# A nanobody on a helix-turn-helix surface

The nanobody covers a helical stretch and its neighboring loops on a helix-turn-helix domain-containing protein from the Terrabacteria group. All structures and binding effects here are computed estimates that only experiments could confirm.

Target: MADELEAAFGQVVRQLRESKGMSQEELSFACGRHRTYISLIERGKNSPSMRTLWMLADALGVRPDELVRVTVDRLGG

Starting nanobody: QVQLQESGGGLVQPGGSLRLSCIASGRTSSIYIMGWFRQVPGKERTFVSGITWSSGKTYYVNSVKGRFTISRDRAKNTVYLQMNSLKPEDTAVYYCAARLYGDEDTYWGQGTQVTVSS

Numbering runs sequentially along each chain, not by an antibody scheme. Every mutation is in the binder, and each round builds on and is compared with the incumbent, the best design so far.

## CDR1 and the target helix

Problem: What does Y32→H/G35→F do in CDR1?

Solution: It is predicted to destabilize the complex greatly. Y32 originally rests against target E25, and G35 grazes target F29. The variant has no reliable pose, so crowding by the added phenyl ring is only a guess.

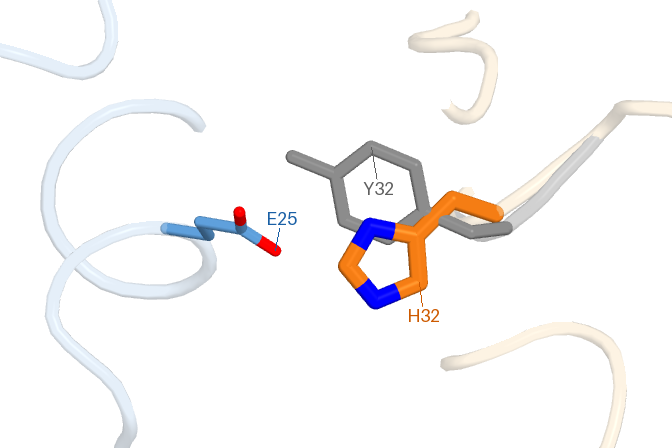
Y32→H overlaid on the earlier pose near target E25, with old side chains gray, new ones orange and target residues blue. In every panel, a dashed line is a polar contact in that particular model; some don't hold up in repeat predictions, and the text doesn't count them.

Problem: How does Y32→W/G35→H/R99→L fare?

Solution: The calculation strongly disfavors it. R99 in CDR3 had lain against target F29 and hydrogen-bonded to target S28 and the R33 backbone, bonds a leucine side chain cannot make. Again no dependable pose emerges to separate the causes.

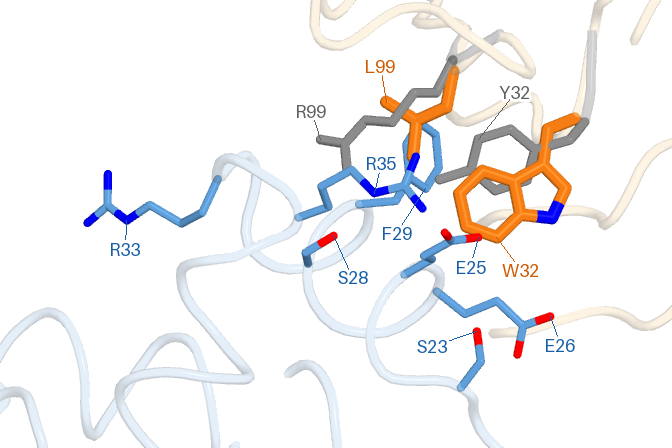
R99→L and Y32→W overlaid on the earlier pose near target E25, S28, F29 and R33.

## CDR2 and CDR3 around target F29

Problem: What follows from G50→V/Y101→R?

Solution: A much stronger binder is expected, and it becomes the incumbent. In CDR2, valine reaches target F29 and A30, a nonpolar patch that glycine hardly touched. Framework F47 trades target F29 for A59. Neither residue at 101 makes steady contact here, so its contribution is unclear.

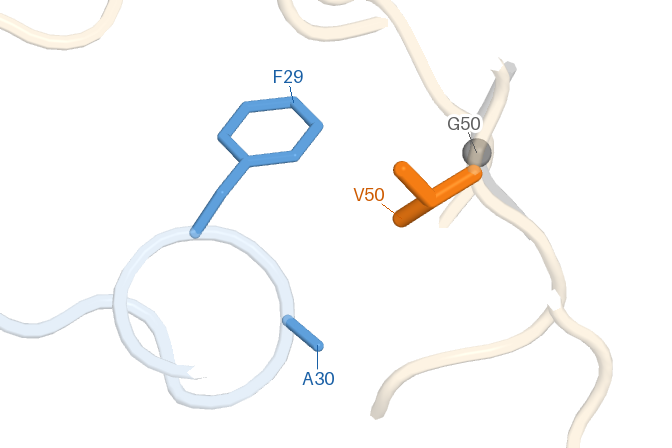
G50→V beside target F29 and A30.

Problem: What happens with R99→G/E104→G/T106→V in CDR3?

Solution: The trio is predicted to be beneficial and is carried forward. Position 99 gives up its hydrogen bonds, but G104 forms a backbone-to-backbone bond with target R35, where glutamate only brushed target H34. V106 settles onto target F29 and G32, improving on threonine's glancing contact. A more flexible loop may fit more closely.

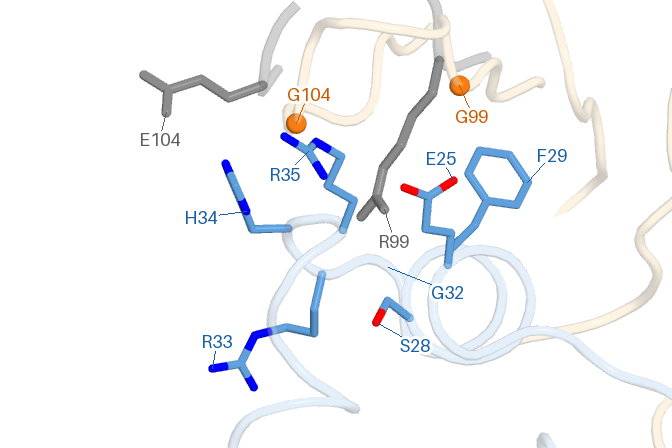
R99→G and E104→G near target F29, R33, H34 and R35.

Problem: How does the model judge Y59→M/A98→W/G104→D?

Solution: This variant is far less likely to bind. M59 still touches target M22 but loses tyrosine's bond to the target G21 backbone. W98, like alanine, scarcely meets target F29, and V106 leaves target G32. D104 keeps the backbone bond and adds a salt bridge to target R35, so an attractive new contact is no guarantee.

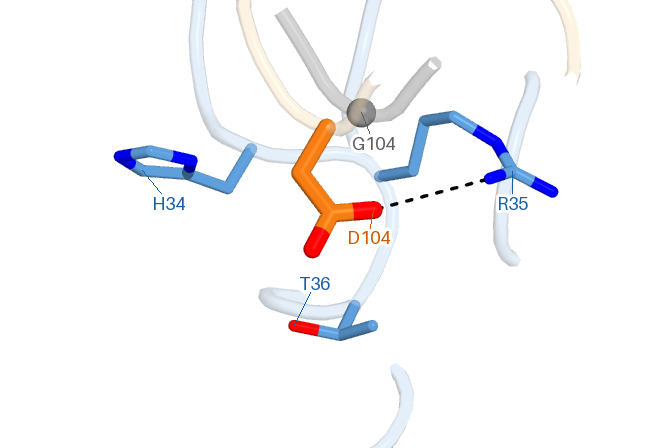
G104→D beside target H34 and R35.

Problem: What is the effect of Y32→N/K57→P/G104→N?

Solution: It is strongly disfavored by the calculation. Short N32 barely reaches target E25, where tyrosine packed. Proline loses K57's hydrogen bond to the target K20 backbone, and N104 leans on target R35 without glycine's backbone bond. New bonds from binder T52 and Y59 to target E26 apparently cannot compensate.

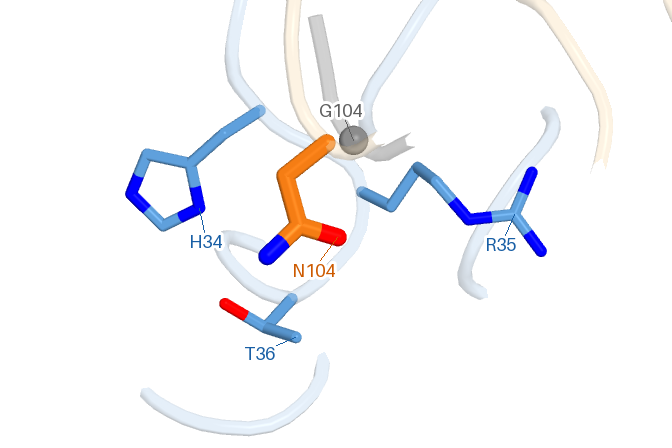
G104→N beside target H34 and R35.

Problem: Where does V50→G/Y59→L/L100→D lead?

Solution: It is predicted to stabilize the complex and becomes the incumbent. L59 trades tyrosine's hydrogen bond for packing against both target M22 and E26. Restoring G50 removes a contact with target F29, but framework F47 returns there. D100 just grazes target R35, where leucine had no steady contact. No single mutation can claim the gain.

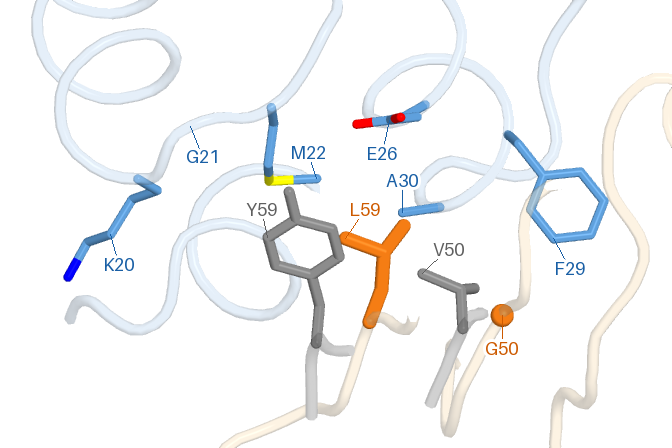
Y59→L and V50→G near target M22, E26, F29 and A30.

## Binder positions 59 and 106

Problem: What does L59→A/V106→I do?

Solution: The model expects a weaker binder. Alanine loses leucine's contacts with target M22 and E26. I106 extends valine's reach from target F29 to G32 and R33, while framework W108 loses its contact with target G32.

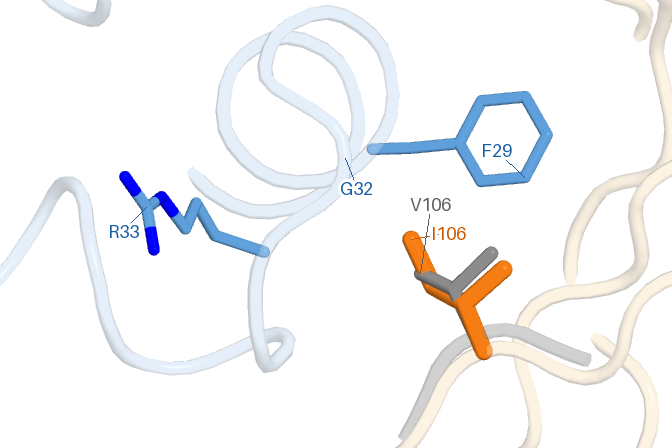
V106→I beside target F29, G32 and R33.

Problem: And L59→I/V106→I?

Solution: This pair is predicted to be neutral, so the incumbent stays. I59 preserves the packing on target M22 and E26, and I106 behaves as before. Only position 59 differs from the previous variant, so isoleucine outperforms alanine there, probably because it spans the gap to the target.

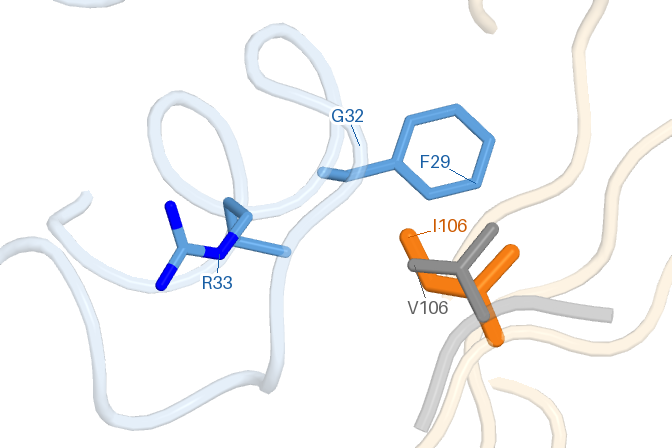
V106→I against target F29, G32 and R33.

## Charged residues and the target H34–R35 loop

Problem: How does D100→L/R101→Y/G104→D compare?

Solution: It is predicted to be deleterious. In the incumbent, R101 now forms a salt bridge with target E25, despite lying near the positive target R35. Tyrosine keeps only the packing on R35. D104 loses glycine's backbone bond to that residue, while position 100 remains marginal.

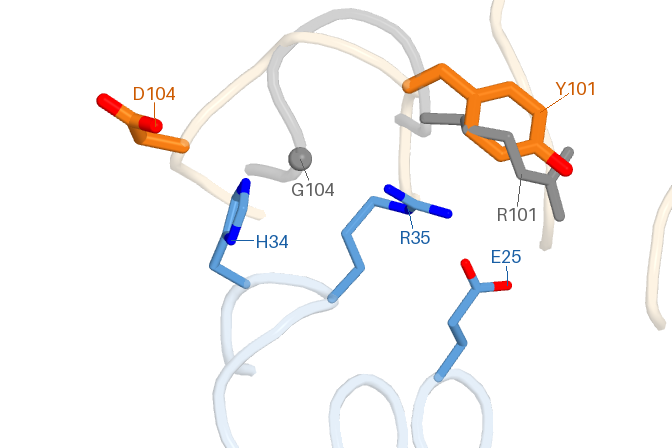
R101→Y and G104→D near target E25, H34 and R35.

Problem: What comes of I33→V/K57→V/G104→K?

Solution: Binding is expected to be much weaker. V33 keeps target F29 but no longer reaches target E26. V57 forfeits lysine's salt bridge to E26 and its bond to the target G21 backbone. K104 loses the backbone bond to target R35, and R101's salt bridge disappears too. Both target glutamates thus lose their charged partners, a plausible cause.

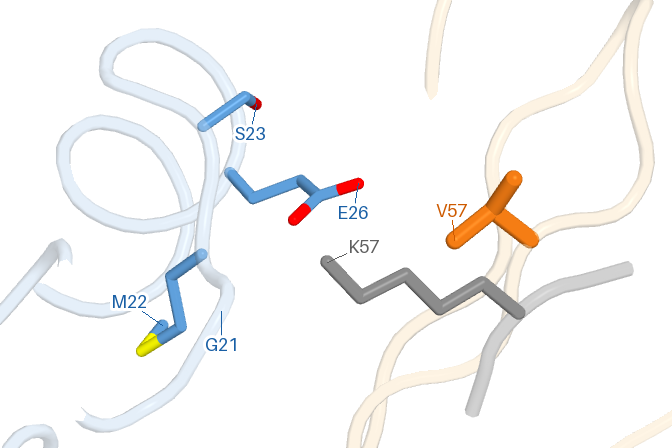
K57→V near target G21 and E26.

Problem: What about G35→S/T52→D/L59→W?

Solution: A large destabilization is predicted, with no trustworthy pose. T52 and L59 both lay against target E26, so aspartate might repel it and tryptophan might crowd it. Serine also adds a side chain where G35 approached target F29.

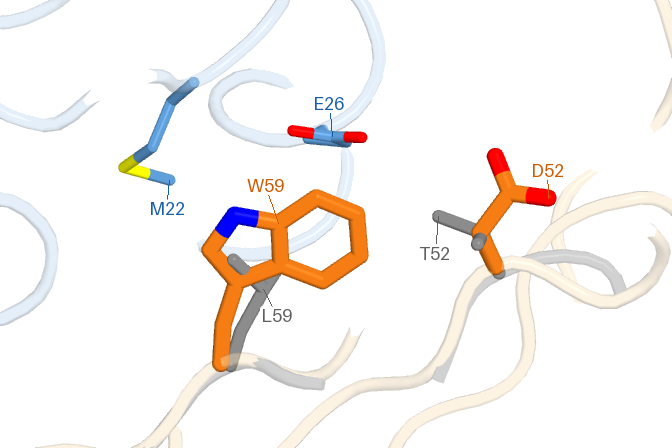
L59→W and T52→D overlaid on the earlier pose near target M22 and E26.

Problem: How does CDR3 respond to D103→I/G104→T?

Solution: The calculation disfavors the pair. D103's backbone bond to target H34 and G104's to target R35 both vanish, and the replacements merely skim H34. Binder G102 and D105 bond to H34 instead, suggesting that the two beta-branched residues reshape the loop.

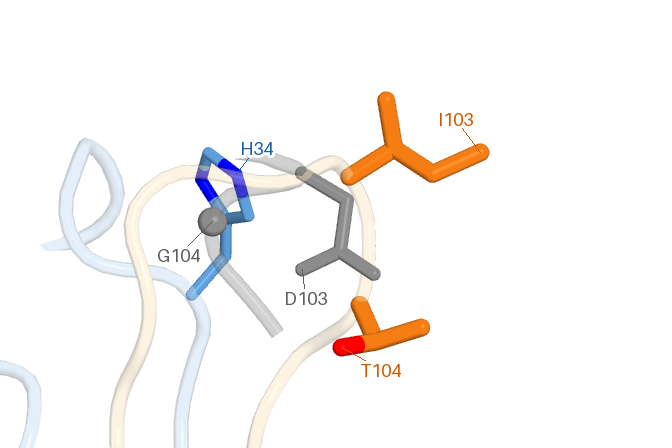
G104→T and D103→I near target H34, with the old binder overlaid on the new pose.

## Loops flanking the target helix

Problem: What does Y32→K/K57→H/G99→F bring?

Solution: By the model, it is much less likely to bind. F99 touches target E25, F29, H34 and R35, far more than glycine did. K32 gains a salt bridge to target E25, but R101 loses its own, and tyrosine's contact with target R35 goes. H57 offers target E26 a hydrogen bond in place of a salt bridge. The added contacts may come at the cost of displacing existing ones.

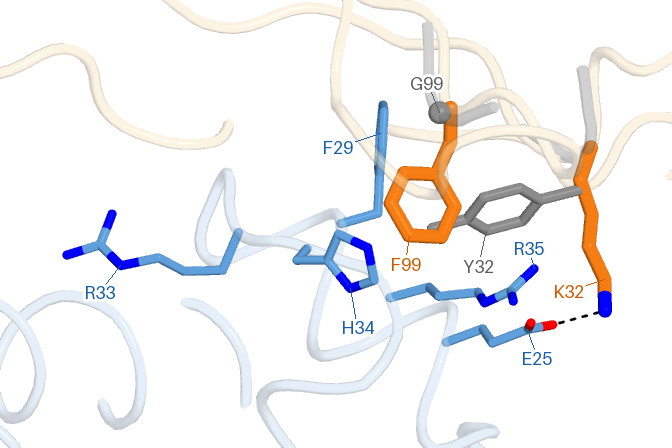
G99→F and Y32→K near target E25, F29, H34 and R35.

Problem: How is I33→Y/G104→N/V106→Q received?

Solution: It is predicted to be highly deleterious. Y33 retains isoleucine's contacts with target E26 and F29, and Q106 adds a bond to the F29 backbone. However, N104 loses the backbone bond to target R35, L59 leaves target E26, and W108 leaves target G32. Glutamine may also suit the aromatic neighborhood less well than valine.

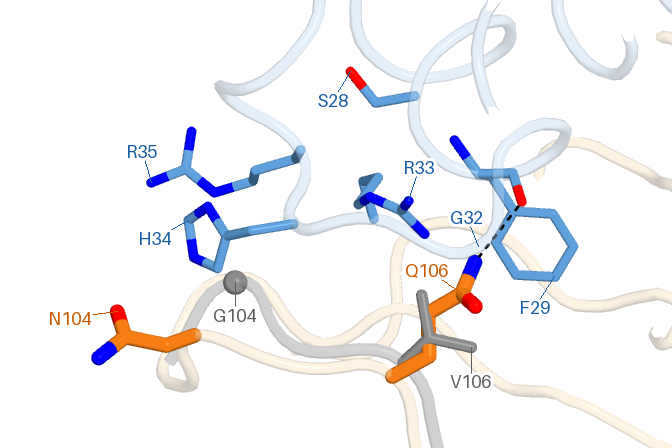
V106→Q and G104→N near target F29, G32, H34 and R35.

Problem: What results from Y32→E/G35→S/V106→D?

Solution: A far weaker binder is expected, and no convincing pose is found. Glutamate would put a like charge where Y32 met target E25, and aspartate would put a charge where V106 met target F29. Serine again replaces G35, so the cause remains unresolved.

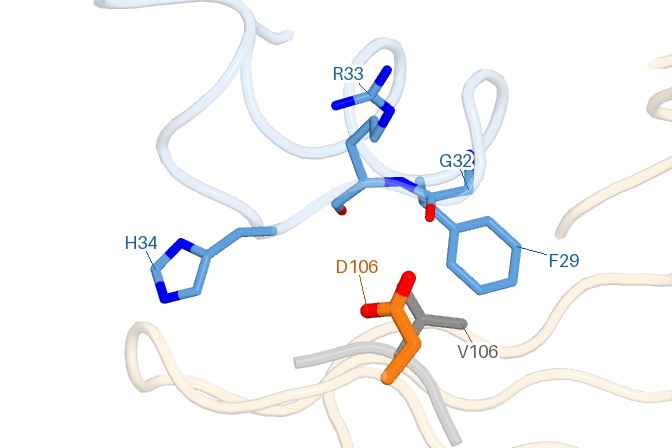
V106→D overlaid on the earlier pose near target F29 and G32.

## What this target wants

The best design comes from round seven and differs from the start by Y59→L/R99→G/L100→D/Y101→R/E104→G/T106→V. It has a confidently modelled interface and is predicted to bind much more strongly.

Final nanobody: QVQLQESGGGLVQPGGSLRLSCIASGRTSSIYIMGWFRQVPGKERTFVSGITWSSGKTLYVNSVKGRFTISRDRAKNTVYLQMNSLKPEDTAVYYCAAGDRGDGDVYWGQGTQVTVSS

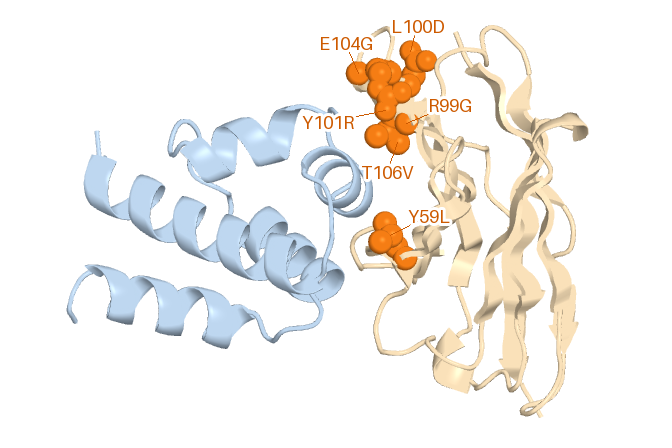
The final complex, with the target pale blue, the binder pale orange and side chains that differ from the start as orange spheres.

The predictions favor a nonpolar cradle for target F29, built from binder I33, F37, F47, A97 and V106, with W108 against neighboring target G32. At binder position 59, they favor leucine or isoleucine lying across target M22 and E26. Around this core they favor complementary charges: binder K57 for target E26, R101 for target E25, and E44 for target R51. Binder Y32 lies against target E25 and R35, while the backbone at binder 103 and 104 bonds to target H34 and R35.

The calculations argue against shrinking position 59 to alanine, removing those positive charges, or placing acids beside the target's glutamates or F29. They also favor keeping binder Y32, G35 and G104. Every variant replacing one of these is predicted to be weaker, and every G35 replacement lacks a reliable pose, although none of these mutations is tested alone.